# Reading a helical minibinder's interface with creatininase

The target is a bacterial creatininase: MDKLIINNMTWPELEAEMEHIKVALVPVGSCEQHGPNTTFATDAARAAAYAEKLAVRCKNKVVVFPCVNYGLSLHHMDFPGTVTLQVETMMHLLVDIGVSIAQHGIRKILFLNAHGGNFPALEGAVISLKQNHEIDAYWSAVGSEISLGGLTGLPKLNGHACEVETSSCLYLCPETVRSERVPGIIQDSMLTHDSFVKGGAAWSWKNDASLNGALGDARKATYEIGKKMTEDSLDYMEKIVDEIIGRP

The starting binder is a 93-residue miniprotein: SDEETDRRINELQKKLTPEEVLSQFAAVAIGLGEQYNMLDAFRITKVVRKMLEENGKVDFAEARREAAKVVGDLAFLREVFRSFAEVLELLLQ

Predicted structure:
Amino acid sequence: MDKLIINNMTWPELEAEMEHIKVALVPVGSCEQHGPNTTFATDAARAAAYAEKLAVRCKNKVVVFPCVNYGLSLHHMDFPGTVTLQVETMMHLLVDIGVSIAQHGIRKILFLNAHGGNFPALEGAVISLKQNHEIDAYWSAVGSEISLGGLTGLPKLNGHACEVETSSCLYLCPETVRSERVPGIIQDSMLTHDSFVKGGAAWSWKNDASLNGALGDARKATYEIGKKMTEDSLDYMEKIVDEIIGRP
Amino acid sequence: SDEETDRRINELQKKLTPEEVLSQFAAVAIGLGEQYNMLDAFRITKVVRKMLEENGKVDFAEARREAAKVVGDLAFLREVFRSFAEVLELLLQ
Repeated sequence: MDKLIINNMTWPELEAEMEHIKVALVPVGSCEQHGPNTTFATDAARAAAYAEKLAVRCKNKVVVFPCVNYGLSLHHMDFPGTVTLQVETMMHLLVDIGVSIAQHGIRKILFLNAHGGNFPALEGAVISLKQNHEIDAYWSAVGSEISLGGLTGLPKLNGHACEVETSSCLYLCPETVRSERVPGIIQDSMLTHDSFVKGGAAWSWKNDASLNGALGDARKATYEIGKKMTEDSLDYMEKIVDEIIGRP
Repeated sequence: SDEETDRRINELQKKLTPEEVLSQFAAVAIGLGEQYNMLDAFRITKVVRKMLEENGKVDFAEARREAAKVVGDLAFLREVFRSFAEVLELLLQ
């Protein structure tokens, strides 16, 4: 098998490939609104499709596990249909996935995340996997690193239901994209500097970011931009996978 | 450099309407902020919105200076501006 997608394999087929597999890829999405421009499946479908394309490049050195289809989406709960996990629930879910995979001998794990709000759970999970379970765990953003000429050390996510994300969906998961799209209706947040000096705050996408849920202008999205972004990101991520494989 | 980034943004924004500048800037700032710094994302976006409302355009060197007065994390501010320049180059090539 040239690419290993566990959803397309039986257990004897996986067993036959085990000696080649160096890294498990775990796509991570959400169930949250993306304005009127793309469906609730946006993050999960994008993450899963990205992981499959990465597996094509990495061959049998990686295996793709099922996507985590629910994430941390509390800030989107003012839009009907959004589902959120609690942060500790999601962290434990990711840890359980990692421990299960490692028990089969695949001790390097890369979570491929398509939703910025998942960050607290992902950080907790990779720390716990490394420190409490001696599993070599990582996470990285899916398809949003635009300048790949150097490592930045900071995640770069580029909006929500905007021309950038929608372009990536036109390439990765076109079934999620609506043909009639609209620009975001950007809110002027009521959160004040004086109320939240140096810290986090509970906030609402609808009240603080966008009335219709979208940012940018998804009418400017194109398949060609999505392909370029995704393939440039995959060039970078393939190198990251090789680096992970080479670590002690 | 910050100066080179601001110059690139100022040149590239000429291909956009004021509404497009705000919308795309907000997309970058909020997208990055969602991970760990939404307050600074809102503060930075508000600076840009105010300049657009008052002047009809944004000088991003001035926007950086004004945002620096209100953010809690200057490294986050730098990353927002760098990412915005990169997004504009991708979208407007």

The site combines target loops and short helices. Binder helix 2 runs past target I186, L215 and G216 and reaches target H75. Helix 3 meets target D188, L191 and W203, while helix 5 lies against target K156, E163 and I225.

All structures and outcomes here are computed, so they are plausible predictions that no experiment has checked. Each variant is compared with its parent, the best design up to that point.

## 1. Position 34

What does E to Q at position 34 do? Predicted binding is unchanged, and the parent stays. On helix 2, both the acid and the amide hydrogen-bond to target H75, which suggests that this contact needs no charge. Q34 also bonds to the backbone of target G117, without net benefit.

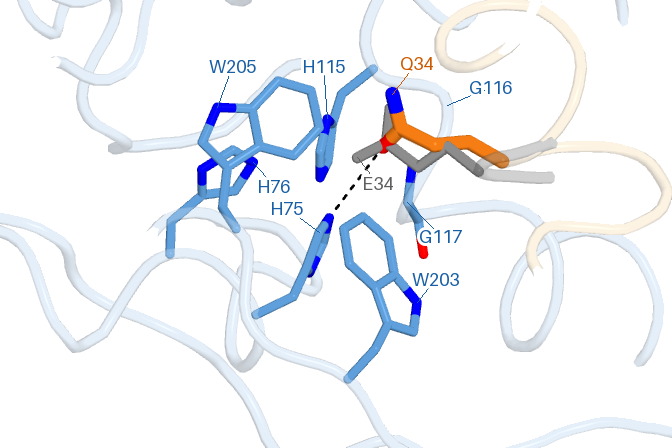
E to Q at position 34, with the old side chain gray, the new one orange, and target residues including H75, G116 and G117 blue. In every panel, a dashed line is a polar contact in that particular model; a bond that most other predictions lack is treated as absent in the text.

## 2. Position 46

Does reversing a charge, K to E at position 46, matter? The modelled interaction stays about the same, and the mutation is not kept. A salt bridge from helix 3 to target D188 becomes a close pairing of like charges. The contacts do not explain why this is tolerated.

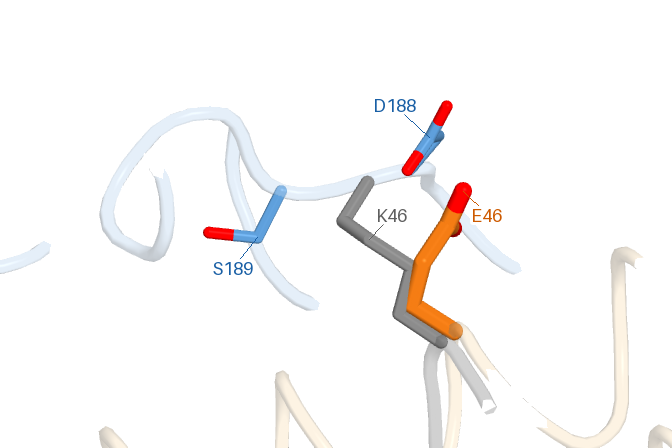
K to E at position 46, beside target D188 and S189.

## 3. Position 35

How does Q to R at position 35 fare? It performs like the parent in silico and is set aside. Q35 rests against target G116, P155 and L157, whereas arginine retains only P155. Binder E79 also loses its salt bridge to target K156, apparently at little cost.

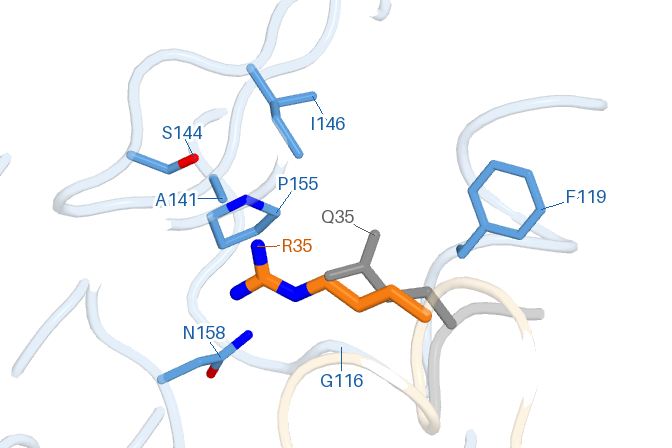
Q to R at position 35, near target G116, F119 and P155.

## 4. Positions 46 and 86

What follows from K to V at position 46 with E to G at position 86? Predicted binding is essentially unchanged, so neither is retained. The salt bridges to target D188 and K156, respectively, disappear, and the binder shifts on the target. As in variant 2, the charge on binder K46 seems dispensable.

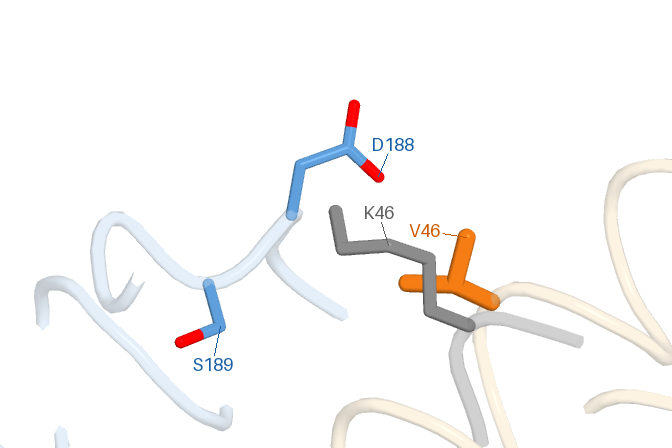
K to V at position 46, with target D188 and S189.

## 5. Positions 87 and 91

What about V to T at position 87 with L to I at position 91? This variant is predicted to bind more tightly and becomes the parent. On helix 5, T87 only grazes the target, as valine did. I91 stays against target E163 and I225 but lets go of V164.

Elsewhere, target N158 gains a hydrogen bond from binder S83 and contact with binder L32. The helices may settle better against this loop, though neither mutation can be credited alone.

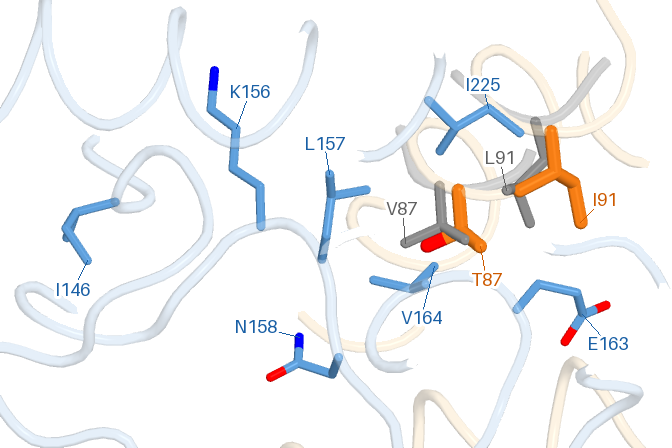
V to T at position 87 and L to I at position 91, near target N158, E163, V164 and I225.

## 6. Positions 72 and 90

How does the interface respond to G to N at position 72 with L to V at position 90? Predicted binding is reduced, and both are dropped. Binder loop position 72 has no lasting target contact either way. V90 still meets target L157 and I225 but no longer reaches K228. The shorter side chain may be responsible, although replacing a flexible loop glycine could also matter.

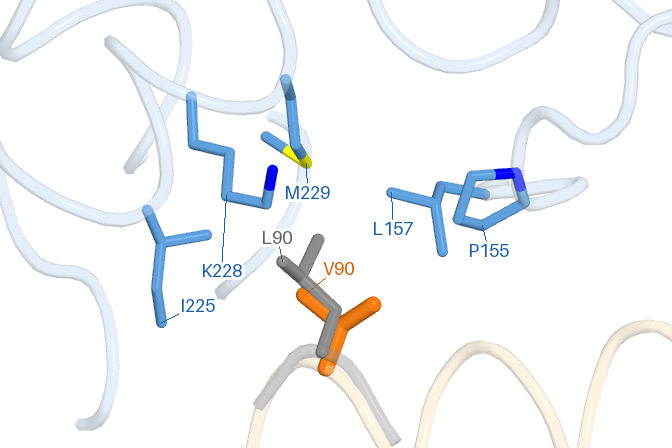
L to V at position 90, among target L157, I225 and K228.

## 7. Position 39

What happens when L to G at position 39 removes a side chain? The computed effect is neutral, and the parent is kept. Hydrophobic contacts from helix 3 to target L191 and F196 vanish, so they probably contribute little.

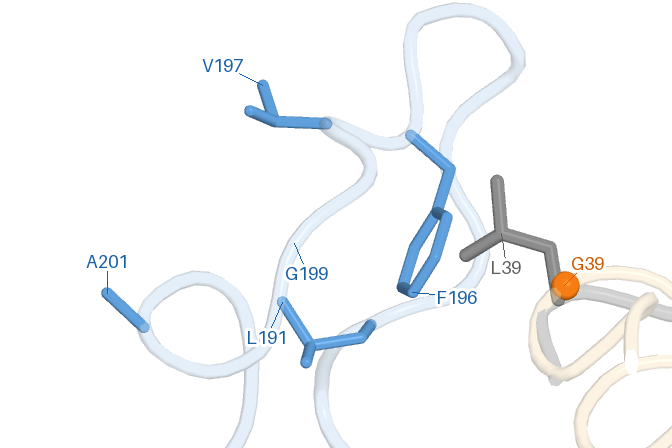
L to G at position 39, near target L191 and F196.

## 8. Position 28

Does V to A at position 28 make a difference? It outperforms the parent in silico and is carried forward. Either residue merely brushes target N158, but earlier in helix 2, binder L22 and S23 now lean on target I186, and S23 hydrogen-bonds to the backbone of target G184. Alanine is smaller and suits a helix better than valine, so it may let this segment seat more closely.

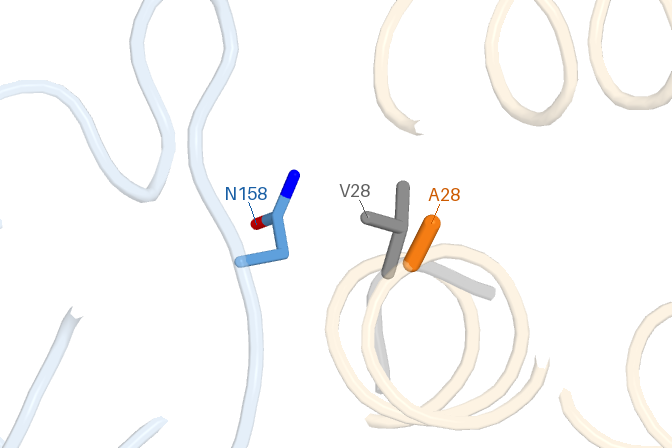
V to A at position 28, beside target N158.

## 9. Positions 35 and 45

What comes of Q to M at position 35 with T to V at position 45? The modelled interaction gets stronger, and both mutations join the parent. Q35 has only glancing contacts by this stage, whereas M35 settles against target G116 and P155. Binder position 45 skims target I186 before and after.

A flexible, nonpolar side chain may suit the glycine and proline surface better than glutamine or the earlier arginine. However, binder Q24 and A27 also gain contacts, and the contribution of V45 cannot be separated out.

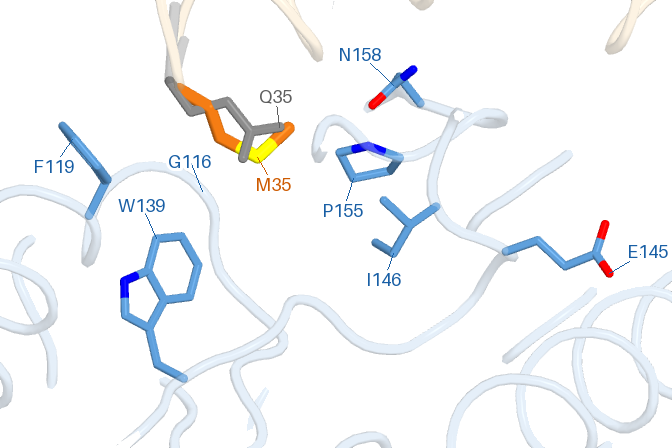
Q to M at position 35, near target G116, F119 and P155.

## 10. Position 31

How does G to H at position 31 turn out? It is predicted to bind far more weakly and is discarded. Glycine lightly touches target N158 and G159. Histidine presses on both and hydrogen-bonds to the backbone of target L157, but binder Q24, A27 and L32 each lose contacts. The ring probably wedges helix 2 away from the target, costing more than it gains locally.

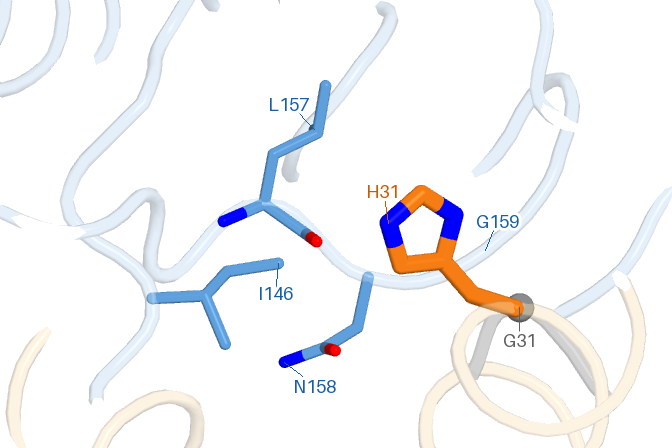
G to H at position 31, with target L157, N158 and G159.

## 11. Position 26

What is the effect of A to L at position 26? It is computed to be strongly unfavorable, so alanine stays. Leucine extends beyond target I186 to A209 and L215. Meanwhile, binder S23 loses hydrogen bonds to the target backbone, and binder E20 loses its salt bridge to target R219. Although the patch is hydrophobic, it seems to lack room for the extra bulk.

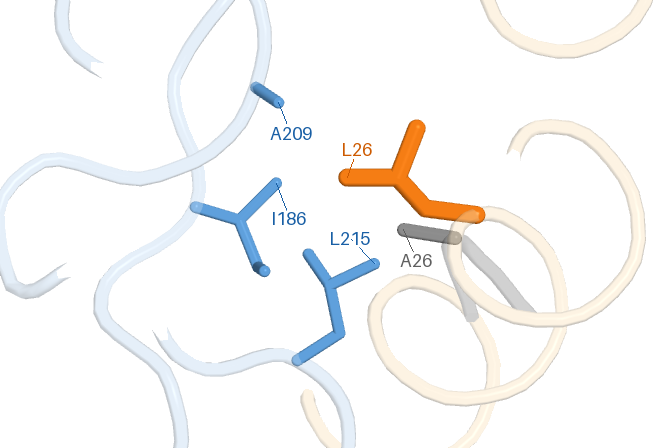
A to L at position 26, among target I186, A209 and L215.

## 12. Position 23

Where does S to N at position 23 lead? The variant underperforms in silico and is not adopted. Asparagine still hydrogen-bonds to the backbone of target G184 and G216, but the direct bond between the binder's main chain and that of G216 is gone. Binder L22 and Q24 lose contacts too. Serine's small size likely lets the backbones approach each other.

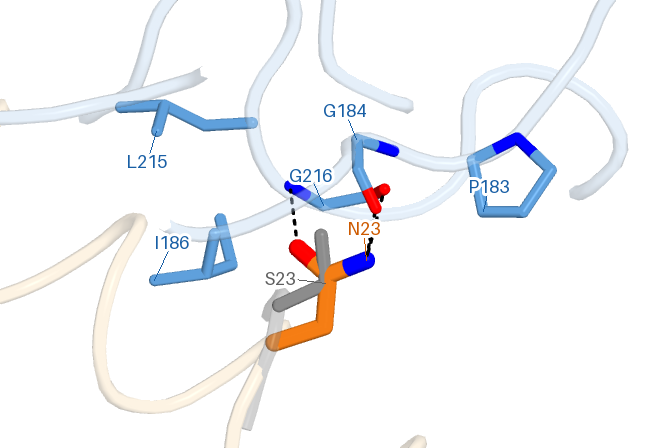
S to N at position 23, near target G184, I186 and G216.

## 13. Positions 20 and 39

What do E to R at position 20 and L to E at position 39 do together? Predicted binding is greatly reduced, and the parent stands. E20 pairs with target R219 and K220 while sitting near the acidic D217. Arginine instead pairs with D217 and faces the like-charged K220. Position 39 goes from faint contacts to resting on target F196.

The binder shifts, and its L22 and S23 leave target I186. Either the charge reversal or the new acid beside a hydrophobic patch could be the cause.

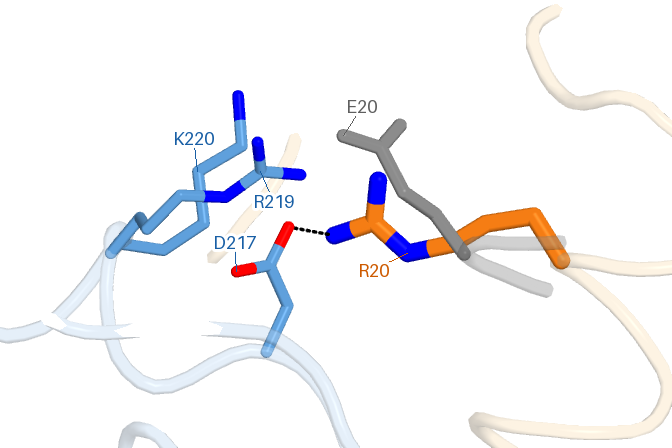
E to R at position 20, with target D217, R219 and K220.

## 14. Positions 26 and 72

And A to Y at position 26 with G to L at position 72? The modelled interaction gets much weaker, and neither is kept. Y26 contacts target I186 just as alanine does, and position 72 still makes no stable contact. Binder E20 again loses target R219, and binder S23 loses target G184. This resemblance to variant 11 points to crowding at position 26, though the loop mutation may contribute.

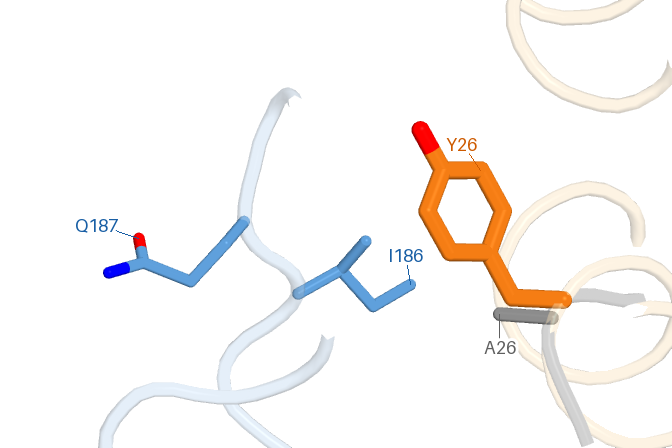
A to Y at position 26, beside target I186 and Q187.

## 15. Positions 49 and 86

What results from R to Q at position 49 with E to P at position 86? The pair underperforms by a wide margin in silico and is rejected. R49 hydrogen-bonds to the backbone of target I186 and Q187, which the shorter glutamine hardly reaches. Binder position 86 has only light contacts either way and tolerated glycine in variant 4, but proline could distort helix 5. Either mutation might explain the loss.

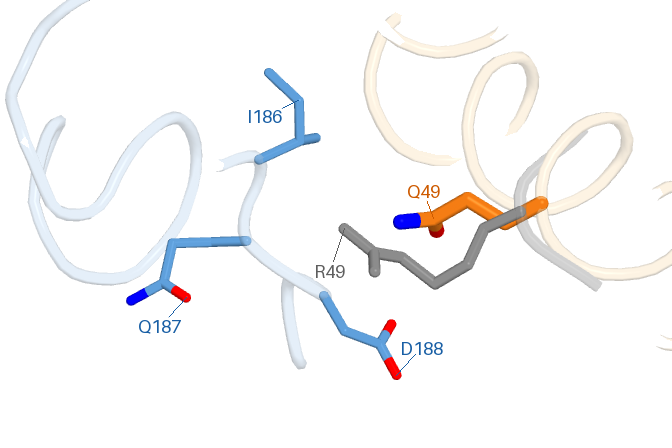
R to Q at position 49, near target I186, Q187 and D188.

## The resulting design

The best design is variant 9: SDEETDRRINELQKKLTPEEVLSQFAAAAIGLGEMYNMLDAFRIVKVVRKMLEENGKVDFAEARREAAKVVGDLAFLREVFRSFAETLELILQ

It carries V to A at position 28, Q to M at position 35, T to V at position 45, V to T at position 87 and L to I at position 91. It is predicted to bind far more tightly than the starting binder, and its interface is modelled with confidence.

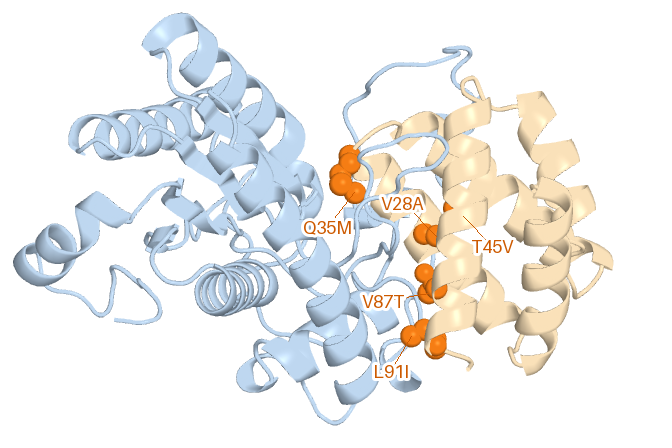
The final complex, with the target pale blue, the binder pale orange and side chains that differ from the start as orange spheres.

## What this target wants from a binder

The predictions favor a closely seated helix 2 with small residues at binder positions 23, 26, 28 and 31. S23 bonds to the target backbone, and A26 fits against target I186. Hydrophobic bulk sits elsewhere: binder I30 and F42, both untested, meet target W205 and W203, respectively.

The favored combinations also place a flexible, nonpolar M35 against target P155, T87 beside target E163, and aliphatic L90 and I91 around target I225. They keep an acidic E20 near target R219 and K220, and a long R49 that reaches the target backbone. These preferences rest on paired mutations, so they are less certain.

The charges at binder positions 34 and 46 and the leucine at 39 appear optional. The predictions argue against enlarging positions 23, 26 or 31, even when that adds local contacts. More tentatively, they disfavor shortening positions 49 or 90, reversing the charge at 20, or putting proline at 86.